Reshaping a minibinder against a NUDIX protein

The starting design was a 70-residue minibinder with a long N-terminal loop, two helices and a short C-terminal strand. It sat across the strands and neighbouring loops of its target, a NUDIX domain-containing protein from the Terrabacteria group. All structures and binding effects described here were computed, not measured.

Target sequence: MGLFIVNVEAALYRDGRWLIIQRGLQEKHAPGALALVGGKADYHGSEPDILEKTVRREVGEEVGLEAGQVHYVHSSSFQTDYGVHVMNIVFLCENPRGEAYAKSPEEVGQLLWMTYEETMEHPDMPPRTKESLRRAEQVRSSL

Starting binder sequence: SFFDAAAEEEDDEENRALAALLQELEEQLEELLEEGGASIDSPEAQEILDEINEVLSELYGPGNDLIVIV

A model of the two together, with the target as the first chain:
Amino acid sequence: MGLFIVNVEAALYRDGRWLIIQRGLQEKHAPGALALVGGKADYHGSEPDILEKTVRREVGEEVGLEAGQVHYVHSSSFQTDYGVHVMNIVFLCENPRGEAYAKSPEEVGQLLWMTYEETMEHPDMPPRTKESLRRAEQVRSSL
Amino acid sequence: SFFDAAAEEEDDEENRALAALLQELEEQLEELLEEGGASIDSPEAQEILDEINEVLSELYGPGNDLIVIV
Repeated sequence: MGLFIVNVEAALYRDGRWLIIQRGLQEKHAPGALALVGGKADYHGSEPDILEKTVRREVGEEVGLEAGQVHYVHSSSFQTDYGVHVMNIVFLCENPRGEAYAKSPEEVGQLLWMTYEETMEHPDMPPRTKESLRRAEQVRSSL
Repeated sequence: SFFDAAAEEEDDEENRALAALLQELEEQLEELLEEGGASIDSPEAQEILDEINEVLSELYGPGNDLIVIV
């Protein structure tokens, strides 16, 4: 038996670049934490496609985009420092539509459209996020 | 999602107290379901889940309910 937060993340890809968000910090110092757009799954009782619906909602709410074509990438689980179990599901979001902006500025300080190589070479990119992007790049290239 | 970034050390005594409460509530729920034989849909289990979700909202922000895997 396990109690999980179910989280989804969007690896948004457009025009050769991936969207990375930076935690809502002001720019006096090194940029804040880097991550993919994402959030916790909504529970609505018995309903299909909850994970896909969640990722589309989070993309719209955080960065103002329509997610485009959504493809499963991978899942992982981990435990936070406070002992909370997380099941994380990553989706590739291909060809999102609209203009990205920090729609939730308390969550998103700025947005970075990065090439795959830039994400892999960034010294502050979290290892889990690098793995998610590596897997998303594999899925994207196989389509 | 910022679970990795938010997992670094917290000096906030309130967050440590919330984490301890969360652990206690999870133990209460596990005891109720496993030893007590209660359904997850029972009023008693749902009350504990509501308290857990309130604590999670305080630690990680407003969000989604915990999904129980039994």

In the binder's loop, F3 rested on a patch formed by target I5, N7, K40, F78, T80 and V86, while D4 made a salt bridge with target R128. The first helix lay against target M1, L3 and Y82, and the second brought L56 and Y60 onto target V84. This design was the initial reference, the best so far, on which replacements were made and against which they were judged.

The first design combined F3Y, E30R and N64I and was predicted to be neutral. Binder Y3 hydrogen bonded to target N7 but gave up I5 and K40, which binder I64 picked up as it left target D42. Binder position 30 stayed against target M1. These exchanges may have cancelled out, and none was kept.

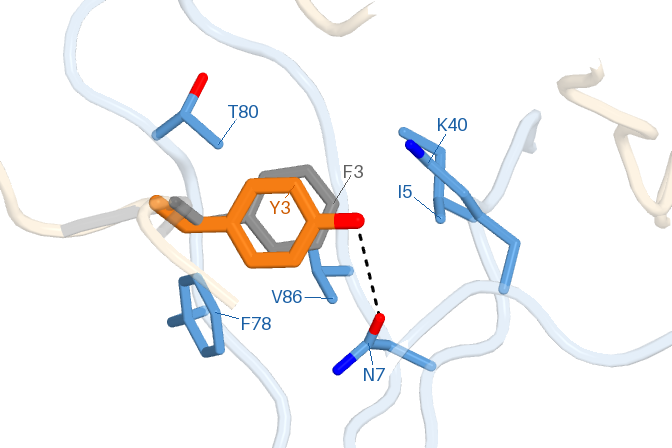
F3Y beside target N7, F78 and T80, with the old side chain gray, the new one orange and target residues blue. Here and below, any dashes link polar atoms that lie close in one sampled model; only those that persist from model to model count as bonds in the text.

With D4T, L56E and I67V, predicted affinity fell. Binder D4 had paired with target R128, L56 had covered target I5 and V84, and I67 had grazed target L3 and F4. The variant could not be placed reliably, though putting a carboxylate against hydrophobic side chains at binder position 56 was one plausible cost.

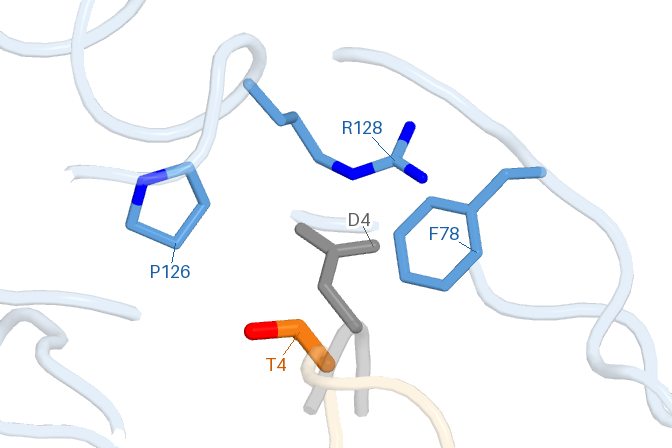
D4T laid onto the earlier pose, near target F78, P126 and R128.

A5Y with L66V scored level with the reference. The binder's new tyrosine reached target A30, A33 and P126 and hydrogen bonded to the backbone of target L34 and D124, while its valine settled on target L3 and F4. The added contacts brought no clear predicted gain, so the starting design stayed.

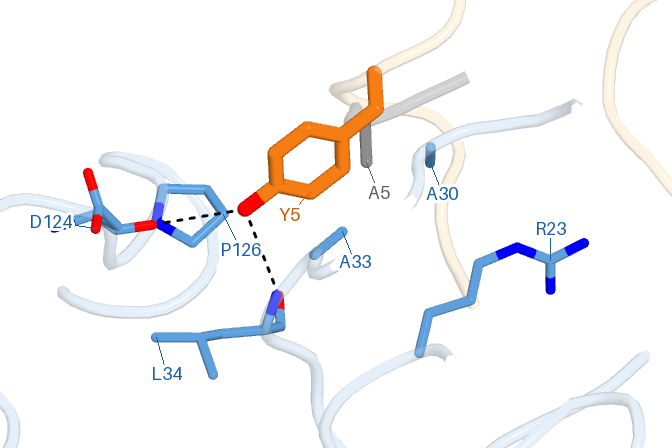
A5Y with target A30, A33, L34, D124 and P126.

S1T and E34W together left predicted affinity about unchanged. Like the serine, binder T1 bonded to target N7 and the L36 backbone, and it added a hydrogen bond to target E9. Binder W34 only brushed target M1, as the glutamate had, so its large ring probably found little to cover. Neither replacement was retained.

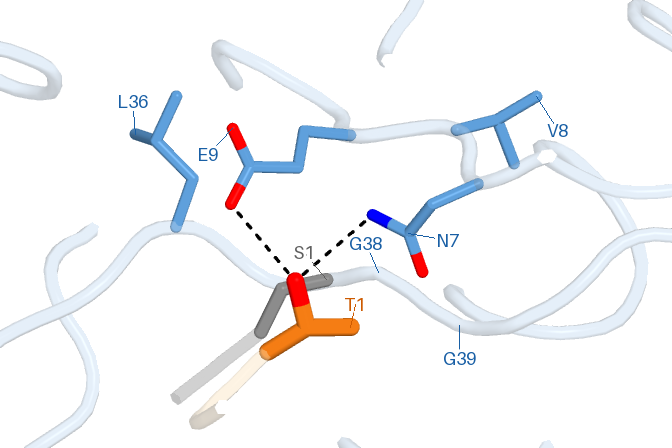
S1T among target N7, E9, L36, G38 and G39.

The design carrying F3Y, D4P and L22Y came out ahead in the prediction. Binder Y3 now lay on target R23, A30 and A33, and binder F2 occupied the site by target I5, N7 and K40. Proline gave up the salt bridge to target R128 without finding a lasting contact. In the first helix, Y22 leaned on target V84, which leucine had scarcely reached. A rearranged loop or fuller helix packing could have been responsible, and all three replacements went into the new reference.

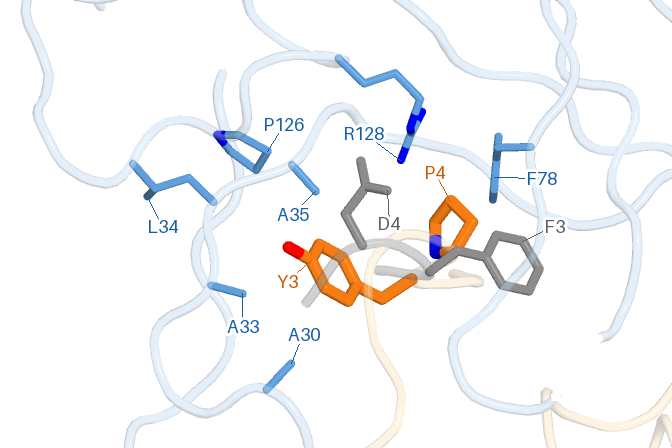
F3Y and D4P with target A30, A33, F78 and R128.

E26M, S57E and G61D were predicted to be strongly deleterious together. Binder E26 had rested on target L3, S57 had no regular partner, and the G61 backbone had bonded to target K40. No dependable pose emerged. Glycine permits backbone shapes that other residues resist, so replacing it may have strained the loop after the second helix.

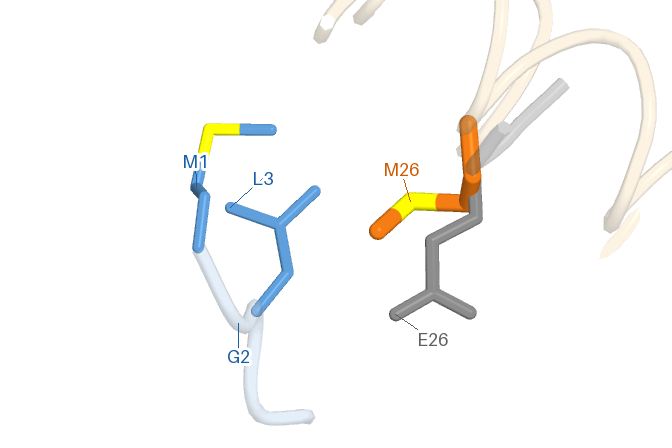
E26M beside target M1, G2 and L3.

A design with F2I, N15W, Y22W and L66Y scored far below the reference. All four sites had been engaged: binder F2 with target I5, N7 and K40, N15 with target Y82, Y22 with target V84, and L66 with the backbone of target V6 and A41. The new placement was uncertain, but three larger aromatic side chains may have crowded the interface.

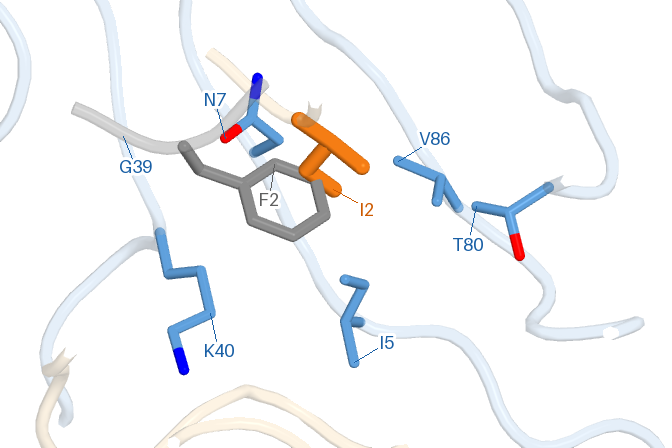
F2I near target I5, N7 and K40.

Pairing A6Q with V70R lowered predicted affinity. Binder V70 had packed against target G2 and F4 and shared a backbone hydrogen bond with G2, whereas arginine merely skimmed target M1 in a shifted pose. Binder Q6 found no stable partner. A loosened end of the binder's strand seemed the likelier cause.

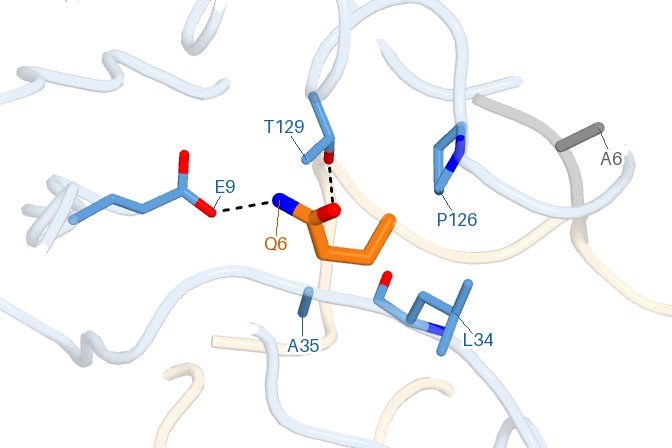
A6Q near target E9, L34 and P126, with the old binder laid onto the new pose.

S1E plus E26L came out behind in the prediction. Binder S1 had lightly touched target I21, G38 and E107, and binder E26 had met target L3. A glutamate near target E107 might have been repelled, but there was no trustworthy pose to confirm it.

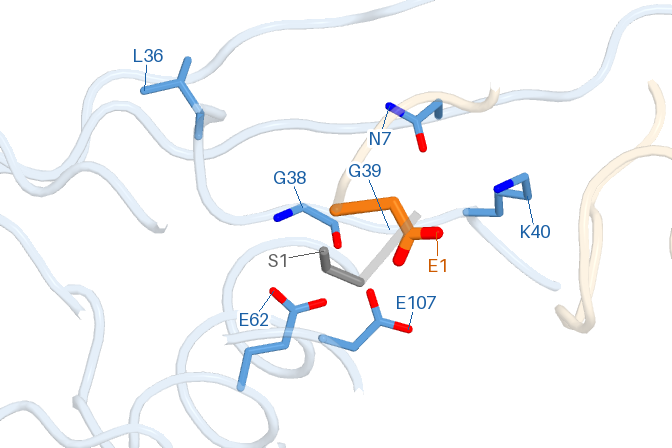
S1E with target G38, K40, E62 and E107.

The combination of D12V, L56F, V68M and I69V scored below the reference. Binder F56 still covered target I5 and V84, M68 kept its backbone bond while adding packing on target F4, V6 and M87, and V69 touched target M1 and L3. Valine at binder position 12, however, lost the aspartate's hydrogen bond to target Y82. That loss, or a poorer fit of the larger side chains, may have outweighed the extra packing.

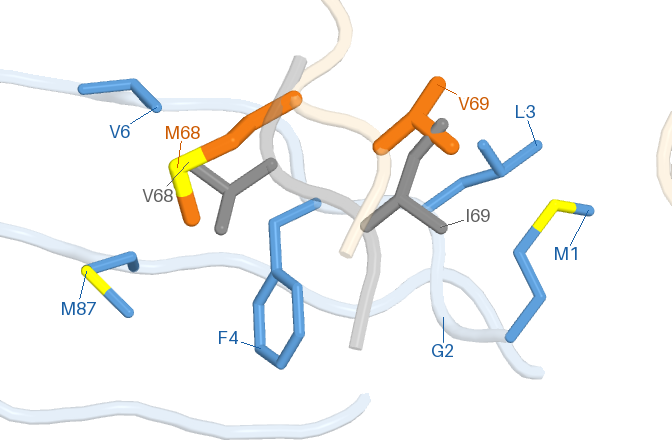
V68M and I69V against target M1, L3, F4, V6 and M87.

Predicted affinity fell with E8Q, E30T and G61Y. Binder E8 had just reached target K28, E30 had lain on target M1, and G61 had made its backbone bond to target K40. The complex was not modelled with confidence, although a second setback involving G61 was consistent with that loop preferring glycine.

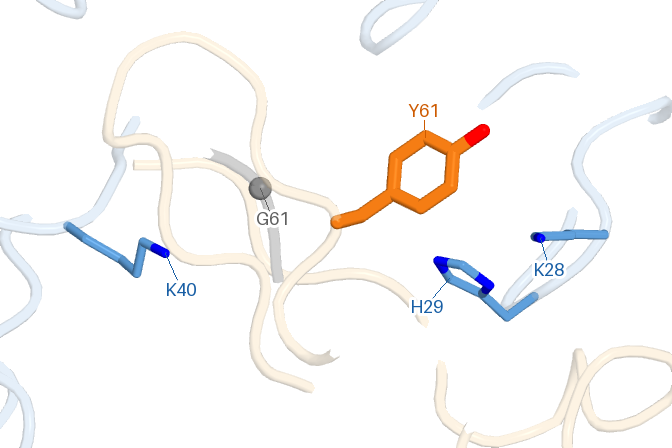
G61Y laid onto the earlier pose, beside target K28, H29 and K40.

F2H with A19W was predicted to be deleterious. Binder F2 had packed against target I5, N7 and K40, and A19 against target Y82. Histidine is more polar than phenylalanine, and tryptophan needs much more room than alanine. Either could have disturbed the fit, but the pose was too uncertain to tell.

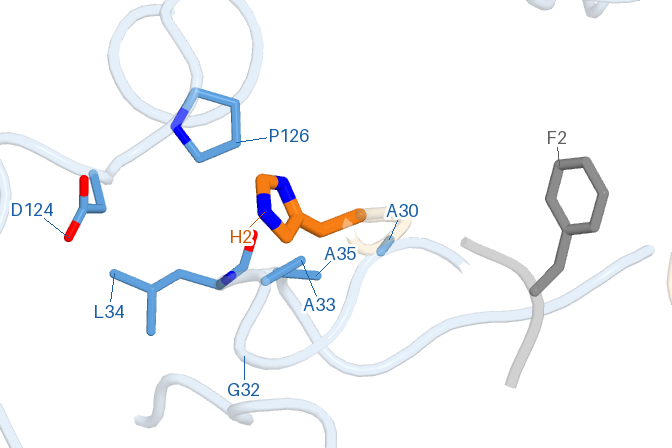
F2H laid onto the earlier pose, with target A30, A33, L34 and P126.

Another design joined S1E to L29F and scored below the reference. Binder S1 had been near target E107, and L29 had rested on target M1, but their replacements could not be located reliably. Both designs containing S1E had now lost ground, which cast suspicion on it without isolating it.

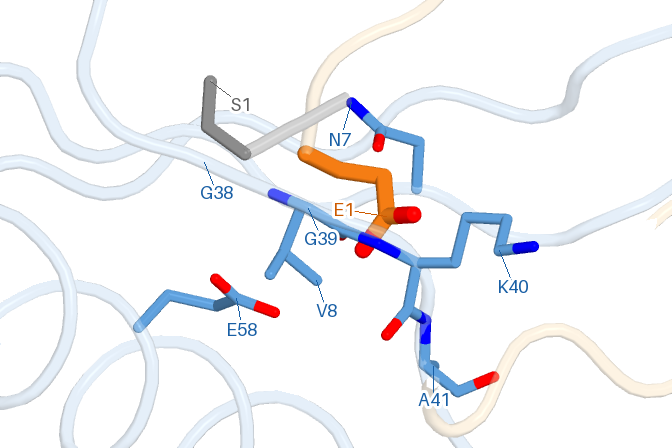
S1E laid onto the earlier pose, near target N7, G38, K40 and E58.

F2Q, N15M and S57Q came out behind in the prediction. Binder Q2 left target I5, N7 and K40 for faint contacts with target G38, G39 and E107. Binder M15 stayed on target Y82 but lacked the asparagine's hydrogen bond, and position 57 remained unengaged. The lost ring packing and the lost bond were both plausible costs.

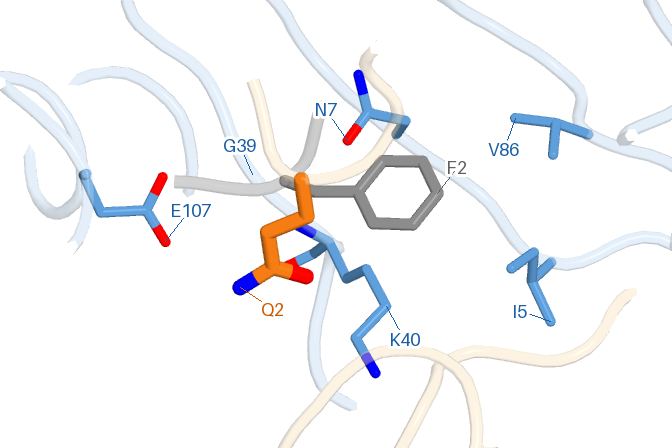
F2Q with target I5, N7, G39, K40 and E107.

With A7F and D65M, predicted affinity rose sharply. The pose shifted, and binder position 7 moved from target Y82 into the patch of I5, N7, K40, F78, T80 and V86 that binder F3 had originally held. Binder D65 had formed a salt bridge with target K40 but also sat near the negative charge of target D42. Methionine instead packed on target V6, A41, Y43 and I50 and made a backbone hydrogen bond with V6. Filling the largely hydrophobic patch and exchanging a conflicted charge for nonpolar packing may both have helped. This design became the reference.

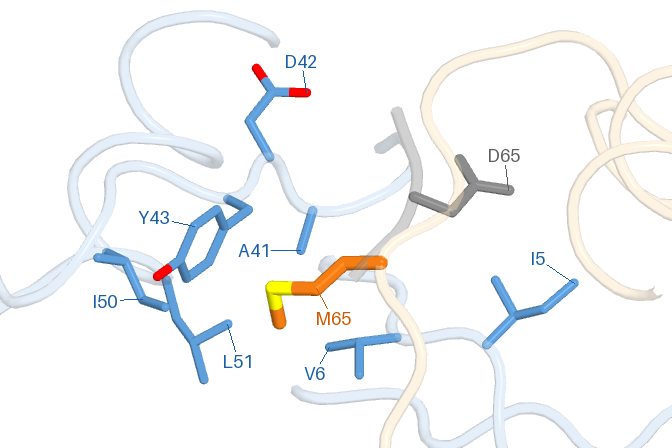
D65M among target V6, A41, D42, Y43 and I50.

With F2D, Y3G, E8Y and L66G, predicted affinity fell sharply. Binder Y3 had packed on target F78 and bonded to D81, and binder L66 had covered target L3 and I5. The glycines gave up nearly all of this, and binder M65 lost its backbone bond to target V6. New hydrogen bonds from binder D2 and Y8 to target R128 apparently could not compensate.

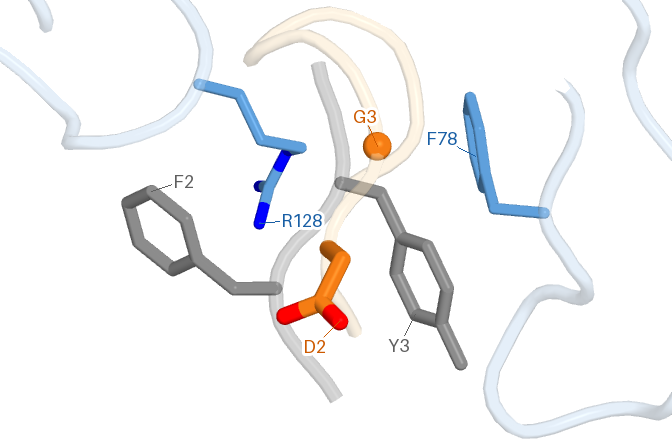
F2D and Y3G near target F78 and R128, with the old binder laid onto the new pose.

The set of E8Y, E9A, N64I and I67V was predicted to be beneficial. Binder Y8 lay against target H29 and A30, which glutamate had only grazed, and binder I64 traded a hydrogen bond to target K40 for packing on both I5 and K40. Binder A9 stayed on target Y82, while V67 preserved the contacts with target F4 and V6. Added nonpolar contact may explain the gain, though E8Y, N64I and I67V had each appeared in designs that did not advance. All four replacements were carried forward.

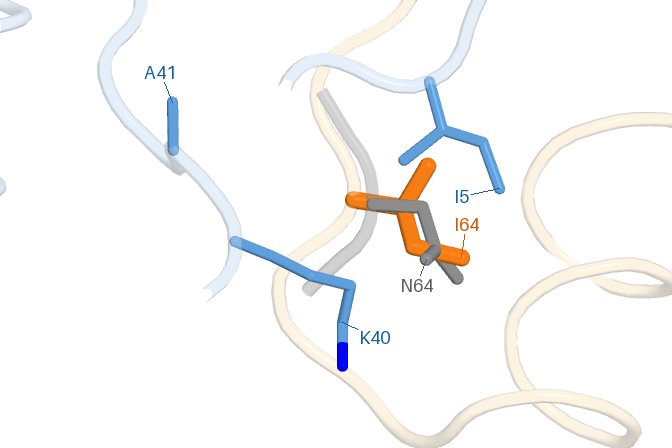
N64I beside target I5, K40 and A41.

E10P, E34D, N53E and V67I together scored below the reference. Proline removed binder E10's salt bridge with target K28, and the shorter D34 lost a hydrogen bond to the backbone of target M1. Binder E53 gained a bond to target H44, while I67 made the same contacts as valine. The two lost polar interactions probably mattered more than the new one.

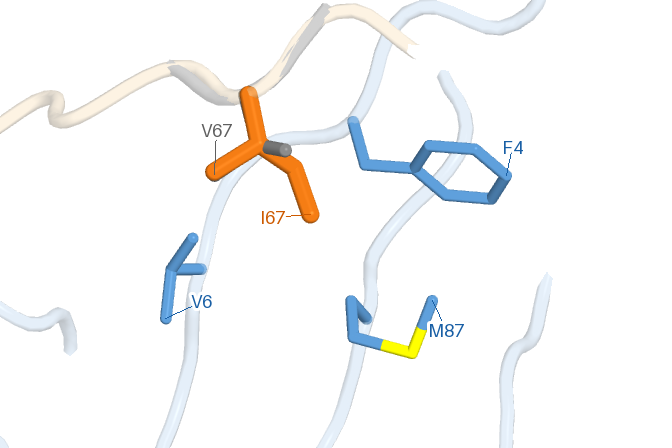
V67I against target F4, V6 and M87.

The best design overall therefore carried F3Y, D4P, A7F, E8Y, E9A, L22Y, N64I, D65M and I67V. It came out far ahead of the start in the prediction, with a confidently modelled interface.

Final binder sequence: SFYPAAFYAEDDEENRALAALYQELEEQLEELLEEGGASIDSPEAQEILDEINEVLSELYGPGIMLVVIV

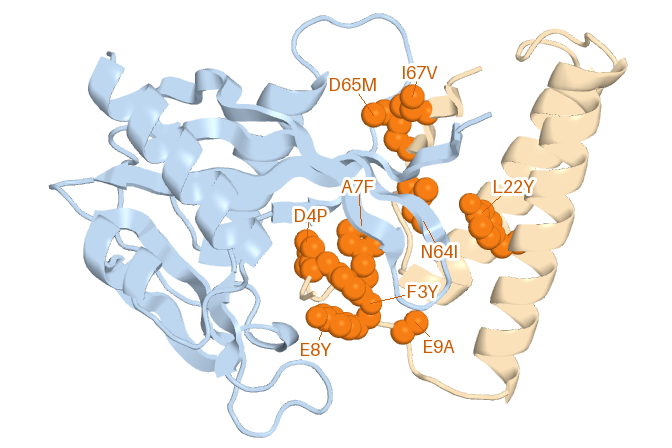
The final complex, with the target pale blue, the binder pale orange and side chains that differ from the start as orange spheres.

For this target, the predictions favored a phenylalanine at binder position 7, seated among target I5, F78, T80 and V86, with further aromatic rings at binder positions 2, 3 and 8 covering the nearby surface. They also favored a hydrophobic stretch at binder positions 64 to 69, paired backbone to backbone with target G2, F4 and V6, with methionine at 65 reaching target I50. From the helices, Y22, L56 and Y60 gathered around target V84, while the compact N15 and A19 met target Y82. Glutamates suited binder positions 10 and 34, within reach of target K28 and the M1 backbone.

Because replacements always came in groups, these preferences remain inferences. The predictions went against designs that put acidic residues at binder positions 1 or 56, cut Y3 and L66 down to glycine, placed tryptophan at positions facing target Y82, or replaced binder F2, E26 or G61. They favored well-fitted nonpolar packing with the strand pairing intact, and extra contacts alone were not enough.